User: The target is the acyl carrier protein from a candidate division KSB3 bacterium.

Target sequence: MCCSRHREHAKASEAHETFSREGGGRSVADAALKTQLKEIISKATGGAIAADQIGDDVSLMDLGVDSMAALEVVMELESQFGVSITDMEAGKEAFSSINSLAAFVETNKA

Starting binder: SSKGKTKKEKIKEILKEAKPELKEIHDETKAELEKLKEENGDGITESTIRETVFEPVFAEFSKKIKRILRKIDD

Modelled complex:
Amino acid sequence: MCCSRHREHAKASEAHETFSREGGGRSVADAALKTQLKEIISKATGGAIAADQIGDDVSLMDLGVDSMAALEVVMELESQFGVSITDMEAGKEAFSSINSLAAFVETNKA
Amino acid sequence: SSKGKTKKEKIKEILKEAKPELKEIHDETKAELEKLKEENGDGITESTIRETVFEPVFAEFSKKIKRILRKIDD
């Protein structure tokens, strides 16, 4: 009973994570975007943080992305995706993590 | 007329002109963060750090961009 219950909970958790019933595809579908974002952040820090060292769920402030690096990222997002970050509230939420930044770009890009 | 300039070029100009002001705000927020760490010790959250360090710099930058974009729309 407990083993069957645990497998069902894990399966249900993955299913509940799907936004459009893509399964794990949403995470995989966003991989290219997250890779681009990690490269942009690495470039904005002058290479101080390698793109492959940036976890999807890690606080960007803990990685050492300061306010000046964040401004460089904003400029590049507008250049590459046409996304305007002119609202301070949106900027604060977007720079929480790679996951937050990718979600913001995807919502405003498409 | 500068209607041929790209949006990217205009934003870079804004950042270049504002960089000394933004750096001053950035340095002030770092000093404020150190003060908060002394006063609160282990109580500092990521939310507090973001509000203390990111918010002032972002607010000023966003304000300057909005002002310039408004002129372009004119």

All structures and binding outcomes here are computed predictions, not measurements. What does E55P/F58Q/S62G do to the binder?

Advisor: Predicted affinity decreases. Neither sequence has a reliable pose, so contacts cannot explain it. All three replacements lie in helix 2, which proline and glycine could destabilize.

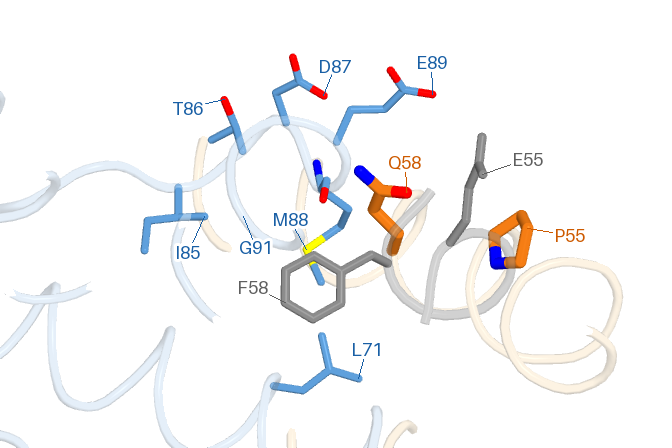
The E55P and F58Q sites near target Leu71, Ile85 and Met88, with old side chains gray, new ones orange and target residues blue. Each close-up shows one of several predicted models, with close polar atoms joined by dashes; the discussion ignores those that don't recur across predictions.

User: What about F54H/F58V/F61I?

Advisor: Computed binding goes down. Helix 2 gives up three phenylalanines, and perhaps useful hydrophobic surface, but the pose stays uncertain.

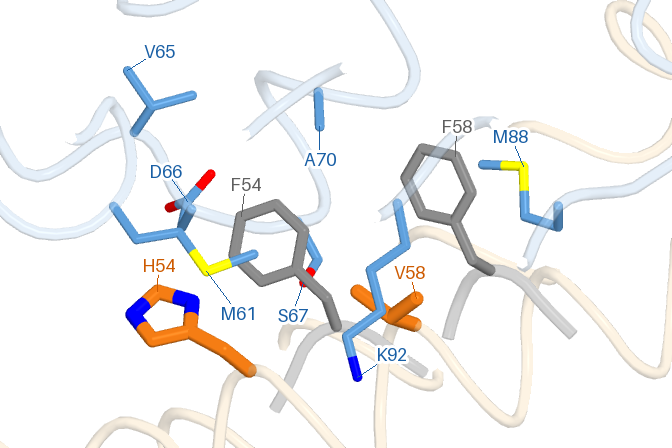
F54H and F58V near target Met61, Ser67 and Met88.

User: And F58V alone?

Advisor: Predicted affinity decreases here too. There are no dependable contacts to compare, though valine is smaller than phenylalanine and less suited to a helix.

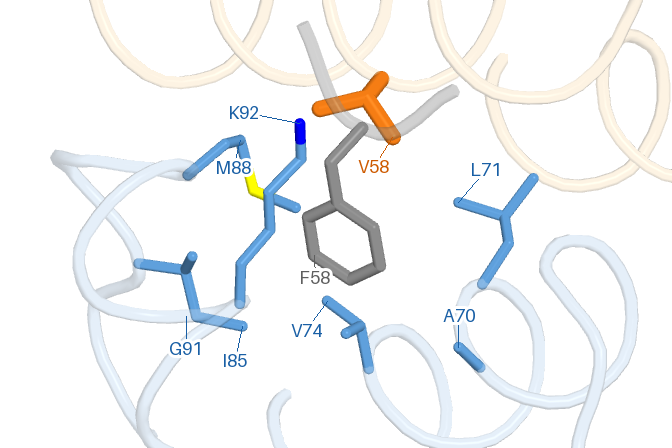
F58V near target Leu71, Ile85 and Met88.

User: How does A59S fare?

Advisor: Computed binding is essentially unchanged. This small helix 2 replacement leaves the pose unresolved, and the starting binder remains the parent sequence.

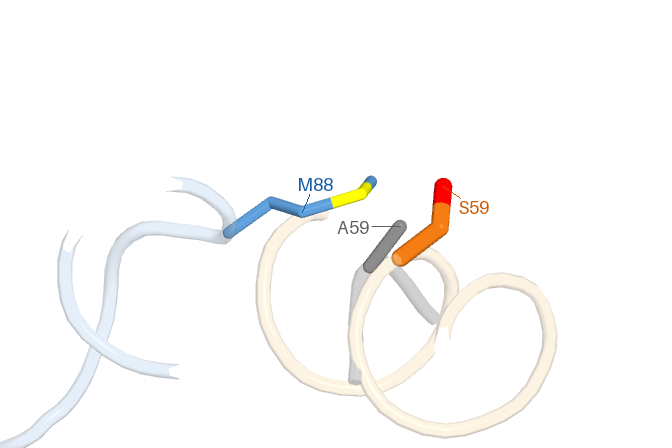
A59S with target Met88.

User: What happens with V53T?

Advisor: Predicted affinity increases, making this candidate the parent sequence. A credible pose appears, with binder Thr53 in helix 2 just grazing target Ser67. A hydroxyl may suit that polar neighbor better than a methyl, but so light a contact hardly explains the gain.

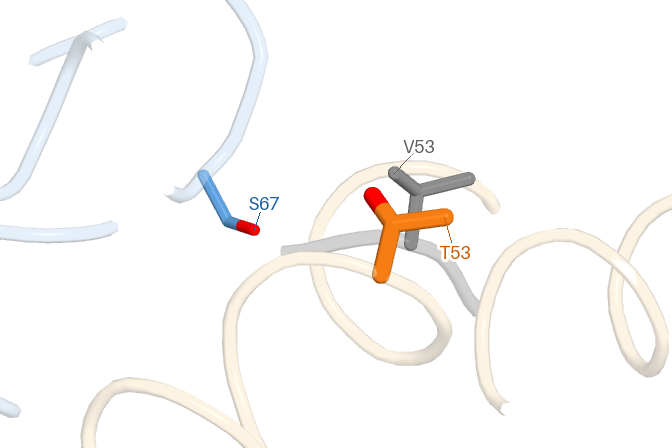
V53T with target Ser67.

User: What does K19W do?

Advisor: Computed binding goes down sharply. Binder Lys19 in helix 1 forms a salt bridge with target Glu72, which tryptophan cannot do, and the candidate has no reliable pose. This parent sequence may depend on that charge pair.

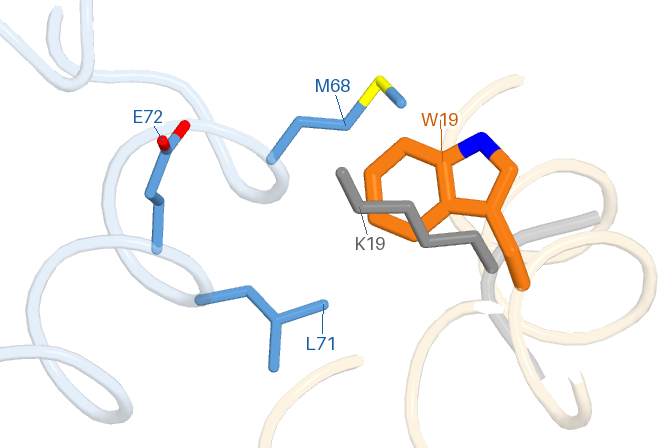
K19W near target Met68, Leu71 and Glu72.

User: And V57W/I65T?

Advisor: Predicted affinity decreases, and the pose becomes uncertain. In the parent sequence's helix 2, Val57 rests against target Ser67 and Leu71, and Ile65 against target Ile85. Tryptophan may crowd the first site, or threonine may weaken the second.

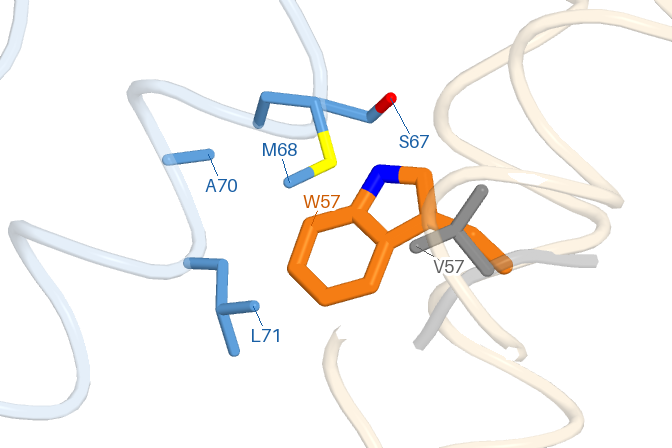
V57W near target Ser67, Ala70 and Leu71.

User: What comes of K16R/S62L/I65K?

Advisor: Computed binding goes up, and all three are carried forward. Binder Lys65 trades isoleucine's packing on target Ile85 for a salt bridge with Glu78. Binder Leu62 lies against the target's loop residues Thr86 and Asp87, whereas serine touched Met88. In helix 1, Arg16 brushes target Met75, where lysine had no steady contact.

The pose also shifts. Binder Leu22, Lys23 and Ser47 gain contacts with target Leu71, Met68 and Asp62, respectively, while binder Ile11 leaves target Ile85, and binder Lys12 and Leu15 leave target Met75. No single replacement can take the credit.

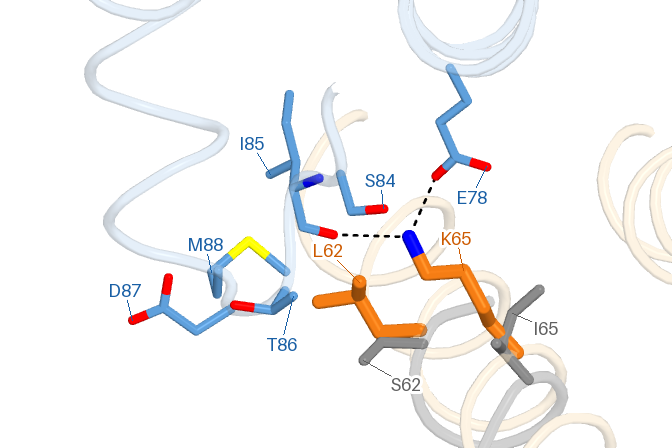
S62L and I65K near target Glu78, Ile85, Thr86 and Asp87.

User: What does K19W do on this parent sequence?

Advisor: This time predicted affinity increases, and the replacement is kept. Binder Trp19 gives up the salt bridge to target Glu72 but spreads its ring over Met68, Leu71, Glu72 and Met75, a largely hydrophobic patch. Binder Lys12 and Leu15 regain target Met75, while binder Phe58 loses target Val74. Possibly the shifted pose accommodates the ring, or Lys65's salt bridge makes the old one dispensable. Either way, this replacement's effect depends on the surrounding sequence.

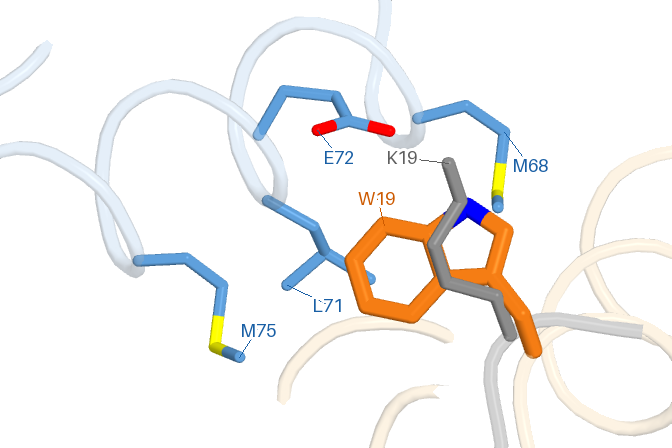
K19W with target Met68, Leu71, Glu72 and Met75.

User: How about E51M/D74Q?

Advisor: Computed binding goes up, giving a new parent sequence. Binder Met51 in helix 2 packs against target Met61, as glutamate did, and is plausibly a better nonpolar partner. Binder position 74, at the chain's end, has no steady contact either way, and binder Phe54 loses target Met88. Both replacements remove a negative charge, which could help against an acidic surface, so their contributions cannot be separated.

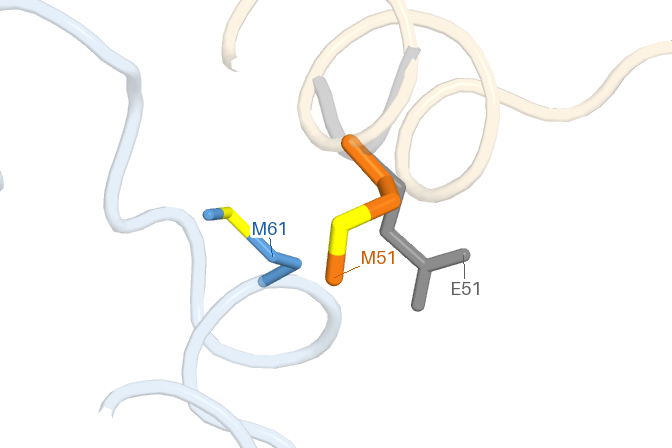
E51M with target Met61, the old binder laid onto the new pose.

User: And S47R?

Advisor: Predicted affinity decreases. Binder Ser47 in helix 2 hydrogen-bonds to target Asp62. Arginine makes a salt bridge there and also reaches target Met61, while binder Phe54 regains target Met88. These added contacts do not explain the loss, though restraining a long, flexible side chain may carry a cost.

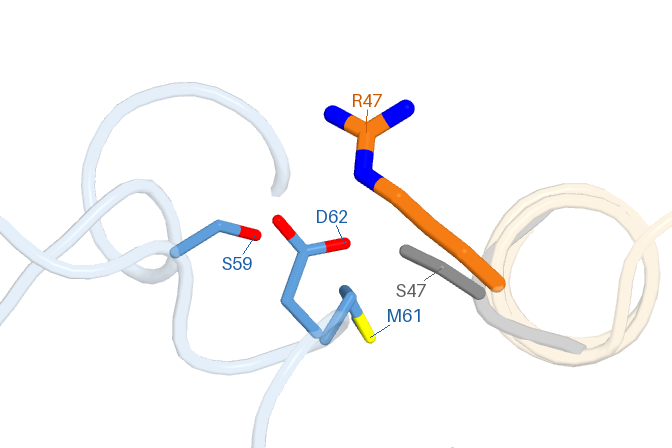
S47R near target Ser59, Met61 and Asp62.

User: What does K12R change?

Advisor: Computed binding holds about steady, and the parent sequence stays. Arginine in helix 1 keeps lysine's packing on target Met75 but lacks its hydrogen bond to Ser79, suggesting that bond matters little.

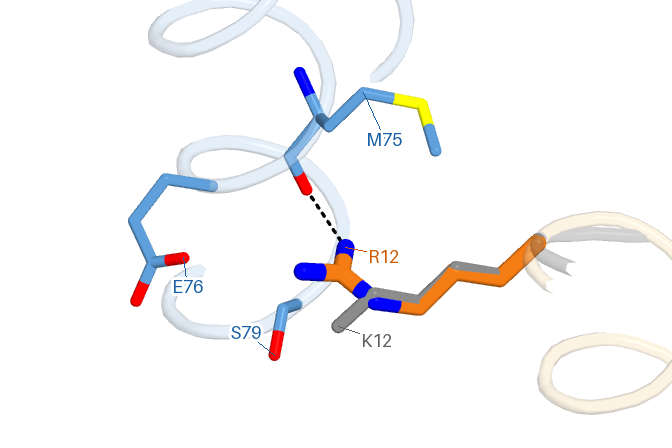
K12R near target Met75, Glu76 and Ser79.

User: What about R50S?

Advisor: Predicted affinity decreases steeply. Binder Arg50 in helix 2 hydrogen-bonds to the backbone of target Met61 and lies along Met61, Gly64 and Asp66. Serine keeps only the packing on Met61, apparently too short to bridge to that loop.

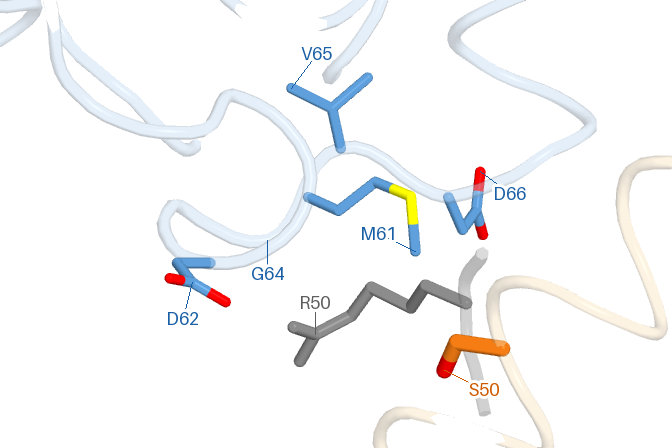
R50S near target Met61, Gly64 and Asp66.

User: How does L22F/L62W fare?

Advisor: Computed binding goes down. Binder Phe22 in helix 1 adds target Met68 to leucine's contact with Leu71. Binder Trp62 keeps target Thr86 and Asp87, adds Ile85 and Met88, and hydrogen-bonds to the Ile85 backbone. Elsewhere, binder Arg16 packs on target Met75 and binder Thr53 hydrogen-bonds to target Ser67. However, binder Ser47 loses its packing on target Asp62, and binder Phe54 leaves target Gly91 and Lys92 for Asp66. The larger rings may disturb how helix 2 sits.

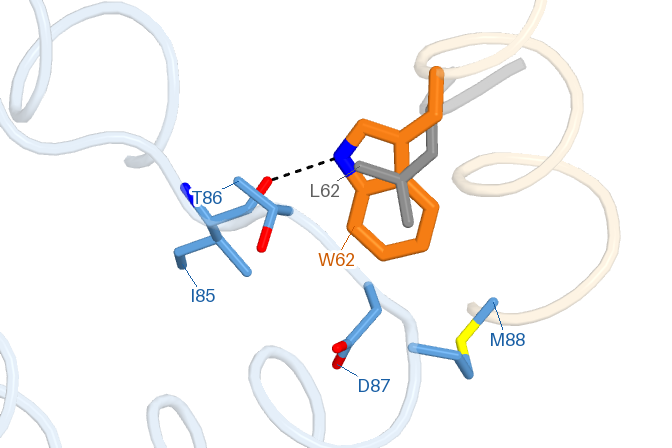
L62W with target Ile85, Thr86, Asp87 and Met88.

User: And I11V/H26M/S47R?

Advisor: Predicted affinity decreases greatly, with no trustworthy pose left. In the parent sequence's helix 1, His26 hydrogen-bonds to target Ser67 and touches Asp66 and Met68, while Ile11 has no steady target contact. Methionine cannot replace that bond, and S47R is already unfavorable alone. Valine might also loosen the binder's own packing.

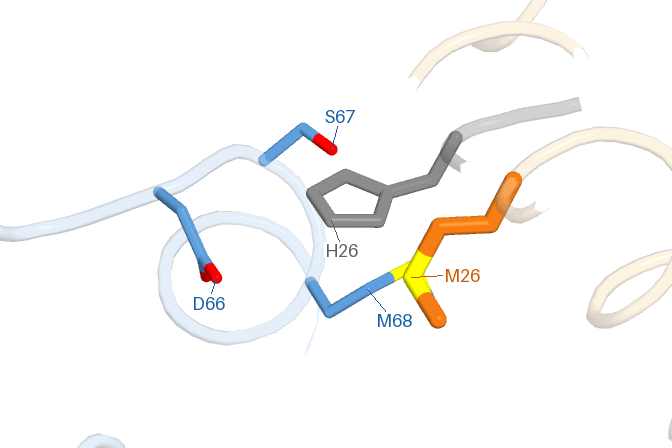
H26M near target Asp66, Ser67 and Met68, the variant laid onto the earlier design's pose.

User: What happens with I25L/H26M/S47R?

Advisor: Computed binding goes down, though a pose persists. Binder Met26 touches target Asp66, Ser67 and Met68 without histidine's hydrogen bond, and binder Arg47 again forms a salt bridge with target Asp62. Binder position 25 in helix 1 has no steady contact before or after. Binder Leu22 gains target Met68, and binder Phe54 gains a backbone hydrogen bond with target Ser67. Losing histidine may contribute, but S47R could account for the decline.

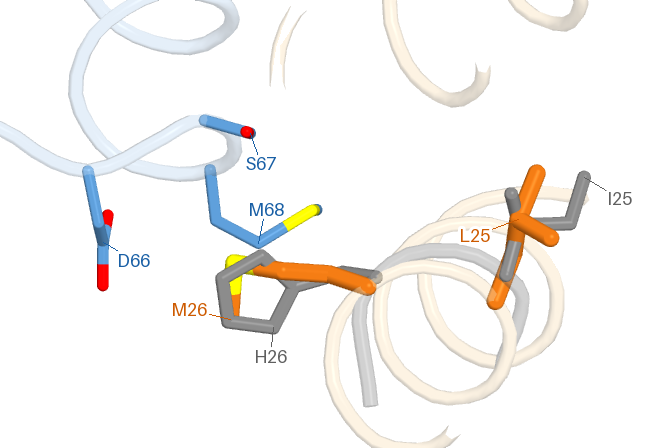
I25L and H26M near target Asp66, Ser67 and Met68.

User: Which design is best overall, and what does this target want?

Advisor: The best carries K16R/K19W/E51M/V53T/S62L/I65K/D74Q. Its predicted affinity is far above the starting binder's, and its interface is modelled confidently.

Final sequence: SSKGKTKKEKIKEILREAWPELKEIHDETKAELEKLKEENGDGITESTIRMTTFEPVFAEFLKKKKRILRKIDQ

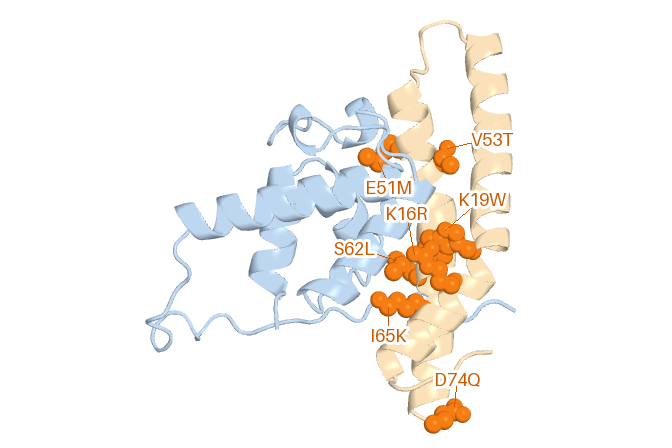
The whole final complex, with the target pale blue, the binder pale orange and side chains that differ from the start as orange spheres.

The predictions favor a hydrophobic center built from both binder helices. Leu15, Trp19 and Leu22 cover the patch formed by target Met68, Leu71 and Met75, although tryptophan helps only once K16R/S62L/I65K is present. Binder Phe54, Val57, Phe58 and Phe61 span target Met61, Leu71, Val74, Ile85, Met88 and Phe95, with binder Met51 and Leu62 alongside.

Around that center, they favor polar partners: above all a long Arg50 reaching the backbone of target Met61, plus a small Ser47 at target Asp62 and, less certainly, His26 at target Ser67. Binder Arg16, Glu55 and Lys65 pair with target Glu72, Lys92 and Glu78, respectively. Threonine suits binder position 53, and position 12 accepts lysine or arginine.

The predictions disfavor serine at binder position 50, arginine at 47, valine at 58, and larger rings at 22 and 62 together. Extra contacts alone do not ensure higher predicted affinity.